Designing an antibody against malonate decarboxylase acyl carrier protein

A single tryptophan occurs in this sequence of malonate decarboxylase acyl carrier protein, and it lies in a helix at the site where an antibody Fv is modelled to bind. The structures and binding outcomes that follow all come from computation, and none has been measured.

Target sequence: MEHLTFDYSAQRAVNARAHVGVVGSGDLEVLLTPNDKMTAHVIVHTSVDGYGHIWKSVLDRFFTRYDGAVQIEINDFGATPGVVALRLAEAVEAQQAAQADGATNKGGDQ

Starting antibody: VH: EVQLVQSGAEVKKPGSSVKVSCKASGGTFSYSSISWVRQAPGQGLEWMGVILPFLDLTNYAQKFQGRVTITADESTSTAYMELSSLRSEDTAVYYCARESIEGSYFQYWGQGTLVTVSS VL: NFMLTQPHSVSESPGKTVTISCTRSSGSIGSKGLQWYQQRPGSAPTTVIYEANKRPSGVPDRFSGSIDSSSNSASLTISGLKTEDEADYYCQSREGISLHYVFGGGTKLTVL

Predicted structure:
Amino acid sequence: MEHLTFDYSAQRAVNARAHVGVVGSGDLEVLLTPNDKMTAHVIVHTSVDGYGHIWKSVLDRFFTRYDGAVQIEINDFGATPGVVALRLAEAVEAQQAAQADGATNKGGDQ
Amino acid sequence: EVQLVQSGAEVKKPGSSVKVSCKASGGTFSYSSISWVRQAPGQGLEWMGVILPFLDLTNYAQKFQGRVTITADESTSTAYMELSSLRSEDTAVYYCARESIEGSYFQYWGQGTLVTVSS
Amino acid sequence: NFMLTQPHSVSESPGKTVTISCTRSSGSIGSKGLQWYQQRPGSAPTTVIYEANKRPSGVPDRFSGSIDSSSNSASLTISGLKTEDEADYYCQSREGISLHYVFGGGTKLTVL
Repeated sequence: MEHLTFDYSAQRAVNARAHVGVVGSGDLEVLLTPNDKMTAHVIVHTSVDGYGHIWKSVLDRFFTRYDGAVQIEINDFGATPGVVALRLAEAVEAQQAAQADGATNKGGDQ
Repeated sequence: EVQLVQSGAEVKKPGSSVKVSCKASGGTFSYSSISWVRQAPGQGLEWMGVILPFLDLTNYAQKFQGRVTITADESTSTAYMELSSLRSEDTAVYYCARESIEGSYFQYWGQGTLVTVSS
Repeated sequence: NFMLTQPHSVSESPGKTVTISCTRSSGSIGSKGLQWYQQRPGSAPTTVIYEANKRPSGVPDRFSGSIDSSSNSASLTISGLKTEDEADYYCQSREGISLHYVFGGGTKLTVL
């Protein structure tokens, strides 16, 4: 099991969390949460060691288009780069949906 | 449904280059990796390389490094494989194959392109 | 930077069971990224097993796969052999994020 960390700049606050992934034998699980700092921090836990440079390539590409201040925790069980990219996109979509719902339900947890 | 349609058979002279196309229809082109796999007559499958169009990220088998170039055009959902400095031992059927997003296996294969290298 | 070694050929009678081995030369063989492909003459390959022991939709349950960590090998097992199972079989490994794929040399299965 390898643990990798990556940091990126951010320009936009994020106000909701998201969790996506395949249960069981799953290929990739992504937890996306708001970050209080204007940065993005990515933690990768992977069962496939020695490919940190490819993780960097995938994440560098993702963060050329994503500017949210988030912490992203990735639990990888042998995903390909395409699956990684897809799950990250799904997490962003889920976060945006949750943020929109939170805006309409703003008084609910007060 | 995903389909991969390859360009037609080619006859080439030694020392020349060949460029085979693979047009994908259906599914998500950008996030699916596309590999090229060849098979010489009577021989096994040989992986040549892969492209992930989303990242324009390629990796090649060491045997083909320096002779193969794999590219993709997202606007046409087409991948290309170019093999240069052709030799008679490059005579083979060339397949493109697309990974299933769900299982990361080559679920979809093109019909194959016969490339014959002869003088 | 590893190889996958398969027997060149195996044969067995209809109704019987055959096992085809796939041995990895270096690094641990893992279930994730391990596939088996069937190729009949004149056709493109098709997947019969992925992630070492899973079947794509439409593949009969007489096809099964396993890993043996002690011998660093995978196995494809075909029970209740039919003449239509006569084909070449290839194991393949991918390393997850690596964009690196390795095929075994292939095994010709003859159903006598």

Antibody residues carry the prefix H: for the heavy chain or L: for the light chain, while target residues have no prefix. Numbering runs sequentially along each chain and follows no antibody convention.

At the start, L:Ile97 in CDR-L3 nestles against that tryptophan, Trp55, together with Tyr51, Ile54, Pro81 and Val84, and forms a backbone hydrogen bond with Ala79. The heavy chain covers Val58 and Arg61 on one helix and Pro81, Gly82, Ala85 and Leu86 on another. Each variant is made from, and compared with, the best design so far, called the working design.

1. Mutating L:glycine 96 to aspartate is predicted to weaken binding. This CDR-L3 glycine grazes the target from Gly78 to Pro81, and with aspartate the antibody cannot be placed reliably. A charged side chain probably fits poorly so near the target backbone, and the loop may also need glycine's flexibility.

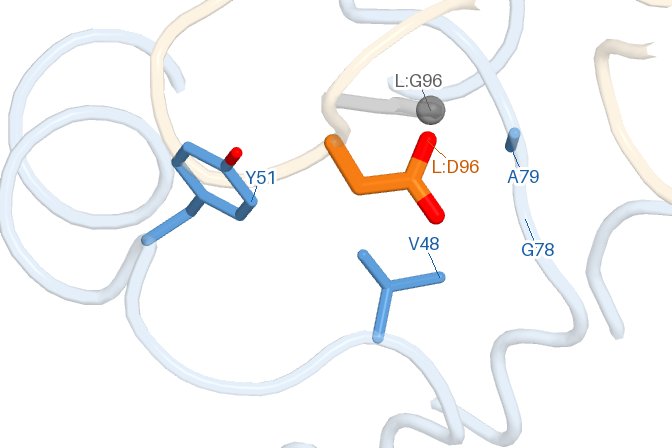
L:Glycine 96 to aspartate, overlaid on the earlier pose near Val48, Tyr51, Gly78 and Ala79, with the old side chain gray, the new one orange and target residues blue. Each close-up shows one of several predicted models, with close polar atoms joined by dashes; the description keeps to bonds found in a majority of the models.

2. Changing H:tyrosine 31 to threonine leaves predicted affinity about the same. The tyrosine, in CDR-H1, rests on Ala85 and Leu86, whereas threonine makes no lasting contact. The ring therefore seems to contribute little, but with nothing gained the working design keeps it.

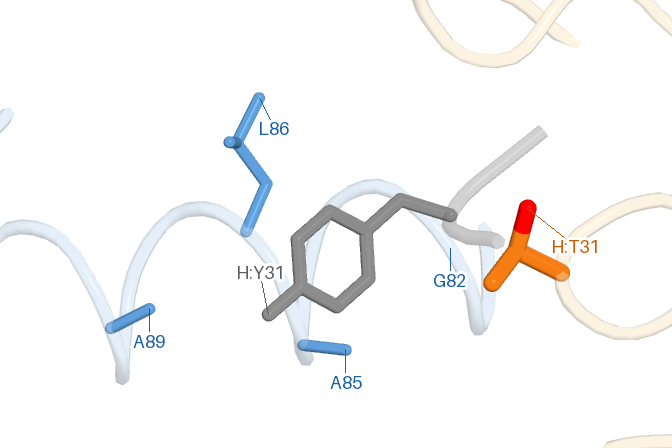
H:Tyrosine 31 to threonine, beside Gly82, Ala85, Leu86 and Ala89.

3. A variant combining H:phenylalanine 54 to isoleucine with H:aspartate 56 to glycine outperforms the working design in silico. In CDR-H2, the phenylalanine lies against Ala85, which isoleucine only brushes. The aspartate hardly reaches Arg61, while glycine hydrogen-bonds to it through the backbone. Glycine may let the loop turn toward the arginine, although neither mutation can be credited separately. Both are carried forward.

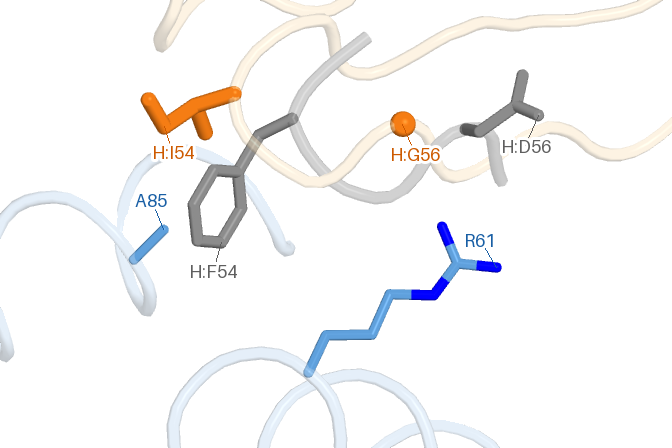
H:Phenylalanine 54 to isoleucine and H:aspartate 56 to glycine, with Arg61 and Ala85.

4. For L:isoleucine 97 to tryptophan, the predicted effect is negative. In the working design, isoleucine fits among Tyr51, Ile54, Trp55, Val58, Pro81 and Val84 while its backbone bonds to Ala79. The variant has no dependable bound arrangement. Tryptophan is hydrophobic too, but its rigid double ring is probably too large for this pocket.

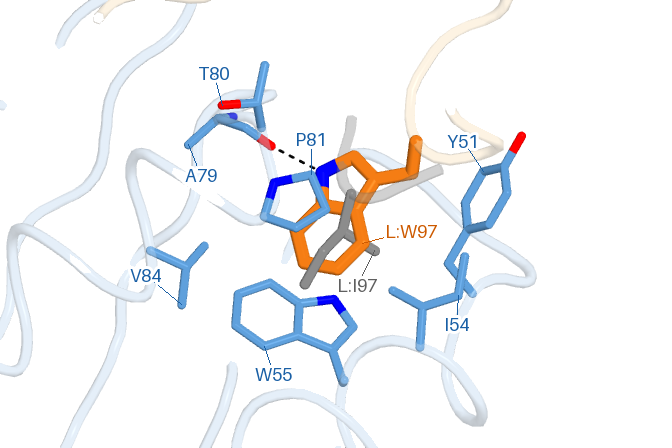
L:Isoleucine 97 to tryptophan, among Tyr51, Ile54, Trp55, Pro81 and Val84.

5. Mutating H:glutamate 99 to arginine is predicted to impair binding severely. This CDR-H3 glutamate has only a glancing contact with Thr80, yet with arginine the position of the antibody becomes uncertain. So slight a contact does not explain the loss; the longer, oppositely charged side chain may disturb the loop itself.

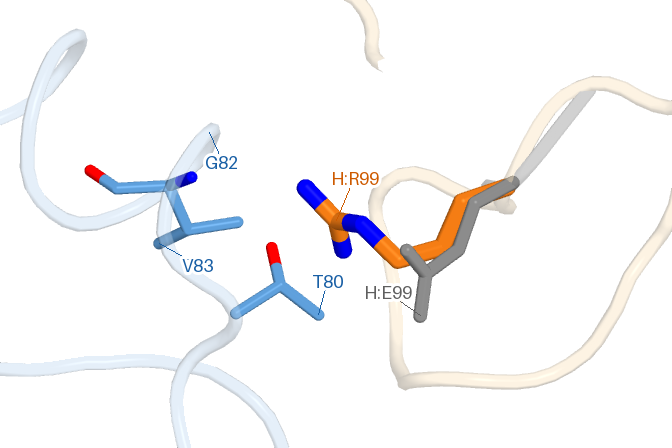
H:Glutamate 99 to arginine, overlaid on the earlier pose near Thr80, Gly82 and Val83.

6. Predicted affinity is lower after changing L:serine 98 to phenylalanine. Serine, in CDR-L3, touches Tyr51, and the ring reaches Ile54 as well. L:Lys32 also gains contacts with Ser25 and the backbone of Phe77, but the backbone hydrogen bond between L:Ile97 and Ala79 disappears. The added bulk seems to shift the loop, at a cost the new contacts do not repay.

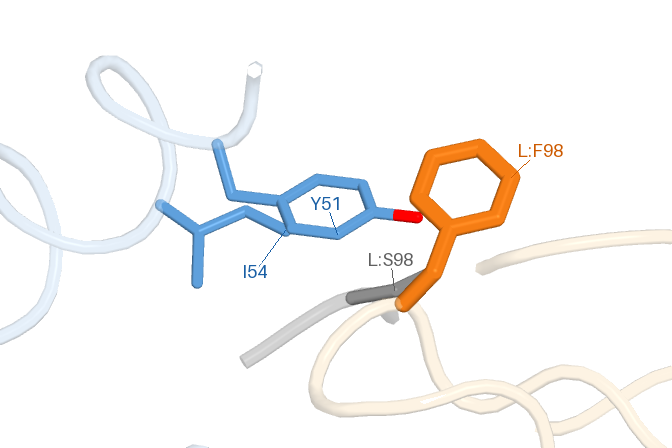
L:Serine 98 to phenylalanine, next to Tyr51 and Ile54.

7. Together, H:tyrosine 31 to aspartate and H:leucine 55 to aspartate are predicted to weaken binding greatly. The tyrosine covers Ala85 and Leu86, and the CDR-H2 leucine lies across Val58, Arg61 and Ala85, with a backbone hydrogen bond to Arg61. No convincing complex emerges for the variant. Burying carboxylates against largely nonpolar surface is probably costly, but this pair does not show how much each mutation contributes.

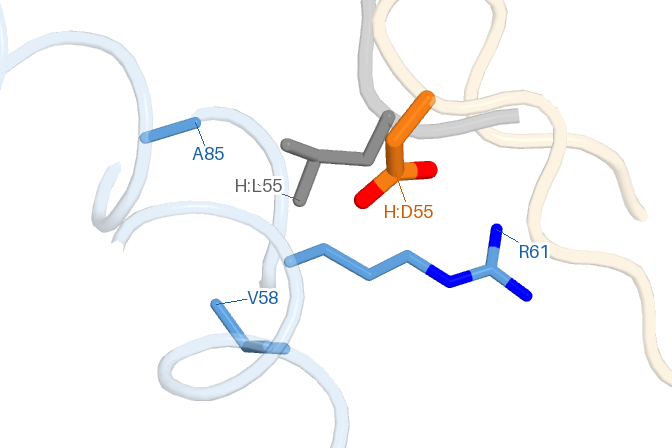
H:Leucine 55 to aspartate, overlaid on the earlier pose near Val58, Arg61 and Ala85.

8. Changing H:serine 33 to glutamine is predicted to improve binding. The short CDR-H1 serine has no consistent partner on the target, whereas glutamine reaches Gly82 and hydrogen-bonds to its backbone. H:Ser104 also gains a hydrogen bond to Thr80. A target glycine leaves its backbone accessible, which plausibly suits a long, neutral amide. The glutamine joins the working design.

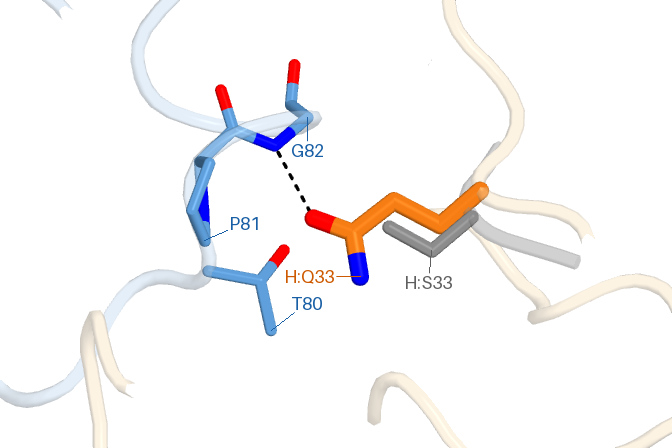
H:Serine 33 to glutamine, with Thr80, Pro81 and Gly82.

9. The mutation L:glycine 96 to histidine has a strongly negative predicted effect. Where glycine skims Val48 and the stretch from Gly78 to Pro81, histidine presses on Gly78 and hydrogen-bonds to its backbone. Meanwhile H:Gln33 loses its packing against Gly82, and both H:Ser104 and L:Arg94 lose contacts with Thr80. Like the aspartate in variant 1, this suggests that there is little room here for a side chain.

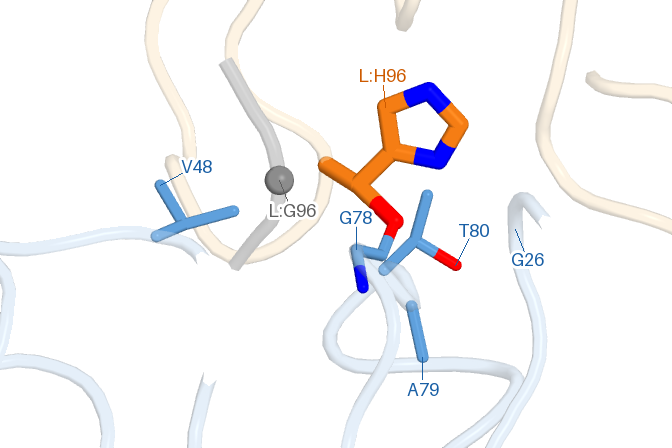
L:Glycine 96 to histidine, near Gly26, Val48, Gly78, Ala79 and Thr80.

10. The variant carrying L:serine 98 to isoleucine underperforms in silico by a wide margin. Either residue touches Tyr51, but with isoleucine L:Glu95 no longer rests on that ring, and the hydrogen bond from H:Ser104 to Thr80 is lost. As with phenylalanine, a larger side chain appears to unsettle contacts elsewhere.

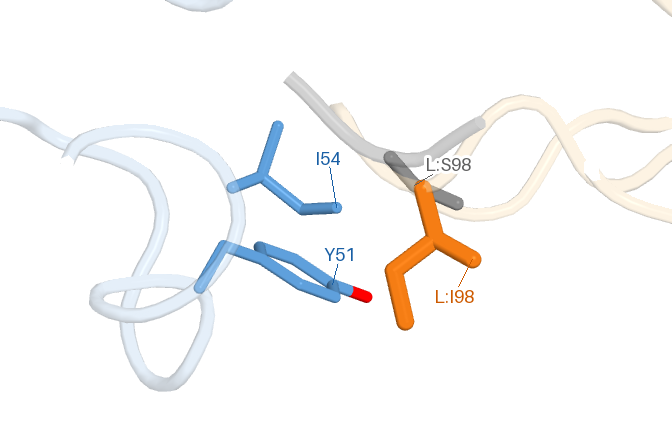
L:Serine 98 to isoleucine, beside Tyr51 and Ile54.

11. On its own, H:tyrosine 31 to aspartate gives much lower predicted affinity. The tyrosine now lies over Ala85, Leu86 and Ala89, and the aspartate variant finds no reliable placement. Since threonine is tolerated in the starting design, the likely problem is a charge beside this nonpolar patch more than the missing ring. This mutation could account for variant 7, leaving the effect of aspartate at H:55 unresolved.

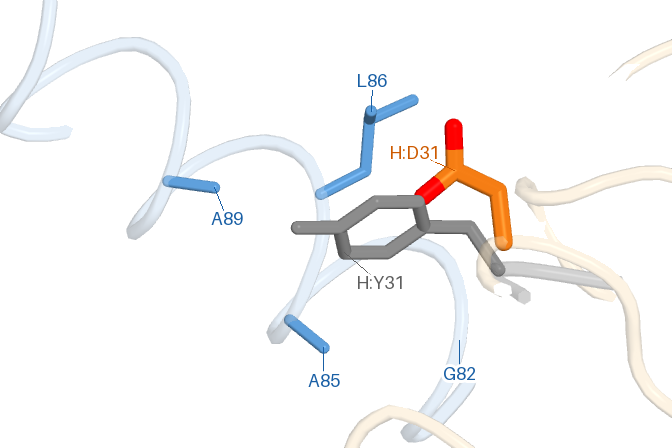
H:Tyrosine 31 to aspartate, overlaid on the earlier pose near Gly82, Ala85, Leu86 and Ala89.

12. Pairing H:tyrosine 31 to leucine with L:arginine 94 to leucine is predicted to impair binding sharply. Beforehand, the tyrosine meets Ala85, Leu86 and Ala89, and the CDR-L3 arginine leans on Thr80. Afterward, the complex is too uncertain for contacts to be assigned. The tolerance of threonine at H:31 casts some suspicion on losing the arginine, but the two effects cannot be separated.

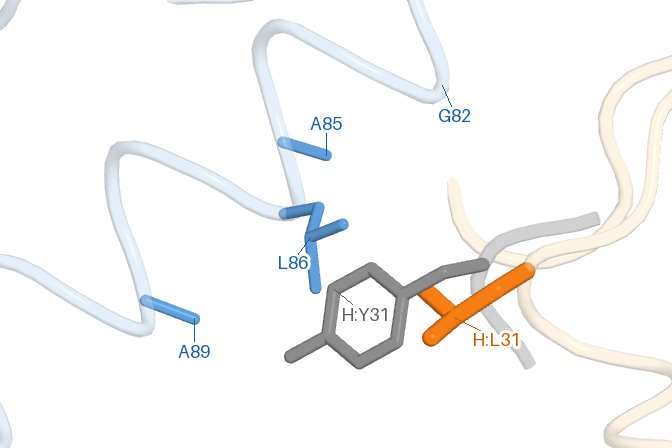
H:Tyrosine 31 to leucine, with Gly82, Ala85, Leu86 and Ala89.

13. Mutating H:glutamate 102 to arginine is predicted to strengthen binding. The CDR-H3 glutamate has no stable contact, while arginine forms a salt bridge with Asp27, which apparently outweighs the nearby positive charge of Arg87. Elsewhere, H:Gln33 trades packing against Gly82 for a hydrogen bond to Thr80, L:Glu95 reaches Val48, and L:Ile97 regains Val58. Contacts of H:Tyr31 with Ala89 and H:Leu57 with Arg61 lapse. The working design takes the arginine.

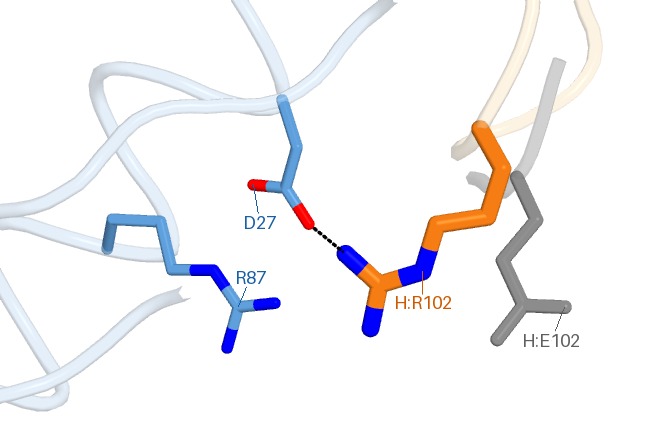
H:Glutamate 102 to arginine, with Asp27 and Arg87.

14. With the change of L:isoleucine 97 to threonine, predicted affinity is far lower. Threonine keeps the backbone bond to Ala79, still touches Trp55 and even hydrogen-bonds to it. However, it gives up Tyr51, Ile54, Val58 and Pro81, and L:Glu95 loses Val48. One added hydrogen bond seems a poor substitute for filling a hydrophobic pocket.

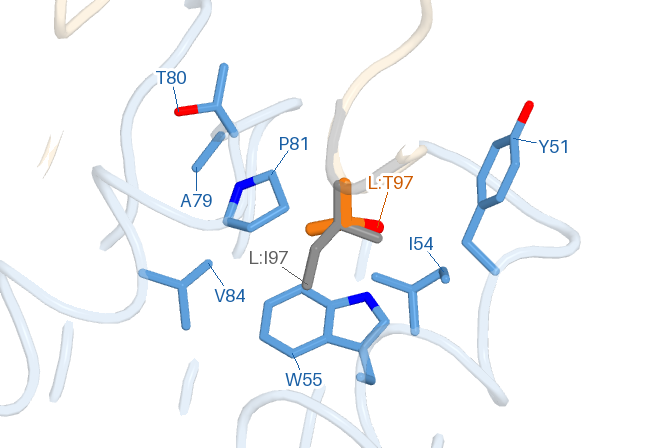
L:Isoleucine 97 to threonine, among Tyr51, Ile54, Trp55, Ala79 and Pro81.

15. Changing L:isoleucine 97 to tyrosine is predicted to weaken binding substantially. Tyrosine lies against Val48, Tyr51, Gly78 and Ala79, abandoning Ile54, Trp55, Val58, Pro81 and the backbone bond to Ala79. H:Gln33 and L:Arg94 lose contacts with Thr80, and L:Glu51 loses a hydrogen bond to Ser25. Taken with tryptophan and threonine, this points to a pocket that needs a compact, nonpolar side chain.

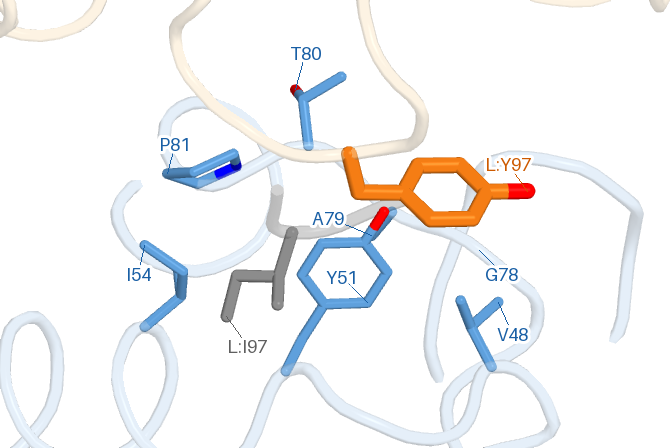
L:Isoleucine 97 to tyrosine, near Val48, Tyr51, Ile54, Gly78 and Ala79.

16. For L:serine 98 to arginine, the predicted effect is large and negative. Serine sits against Tyr51, whereas the arginine variant has no trustworthy bound position. Aromatic, branched and charged replacements all fare worse in the predictions, so their common feature, greater size, is the likeliest cause.

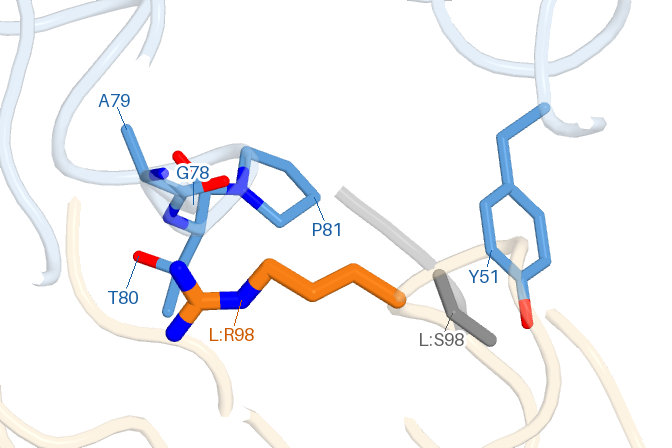
L:Serine 98 to arginine, overlaid on the earlier pose near Tyr51 and Gly78 through Pro81.

The best design overall is variant 13, which far outperforms the starting antibody in silico and has a confidently predicted interface. It carries H:serine 33 to glutamine, H:phenylalanine 54 to isoleucine, H:aspartate 56 to glycine and H:glutamate 102 to arginine, with the light chain unchanged.

Final antibody: VH: EVQLVQSGAEVKKPGSSVKVSCKASGGTFSYSQISWVRQAPGQGLEWMGVILPILGLTNYAQKFQGRVTITADESTSTAYMELSSLRSEDTAVYYCARESIRGSYFQYWGQGTLVTVSS VL: NFMLTQPHSVSESPGKTVTISCTRSSGSIGSKGLQWYQQRPGSAPTTVIYEANKRPSGVPDRFSGSIDSSSNSASLTISGLKTEDEADYYCQSREGISLHYVFGGGTKLTVL

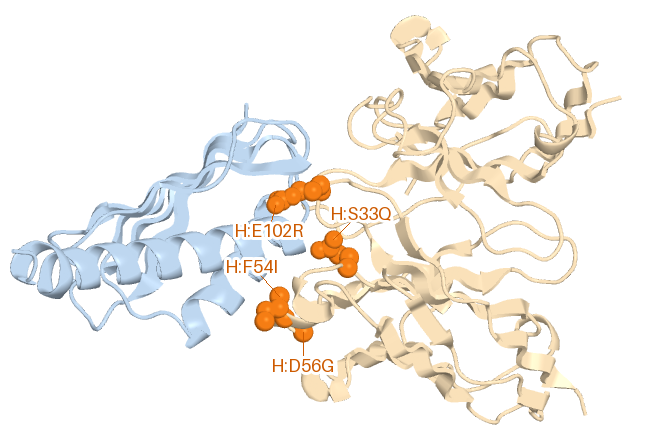
The final complex, with the target pale blue, the antibody pale orange and the side chains that differ from the start as orange spheres.

Against this target, the predictions favor a compact hydrophobic anchor, L:Ile97, seated beside Trp55 with its backbone bonded to Ala79. They favor small neighbors for it, L:Gly96 and L:Ser98, and retain nonpolar cover from H:Leu52, H:Leu55 and L:Leu99. H:Tyr31 appears less demanding, since a smaller neutral residue is tolerated there.

Around this core, the predictions favor polar groups that reach a definite partner: glutamine at H:33 for Thr80 and the Gly82 backbone, and arginine at H:102 for Asp27. They also favor H:Ile54 and H:Gly56 as a pair, with the loop backbone bonded to Arg61. They disfavor aromatic or small polar residues at L:97, added bulk on either side of it, arginine at H:99, and negative charge facing Ala85 and Leu86.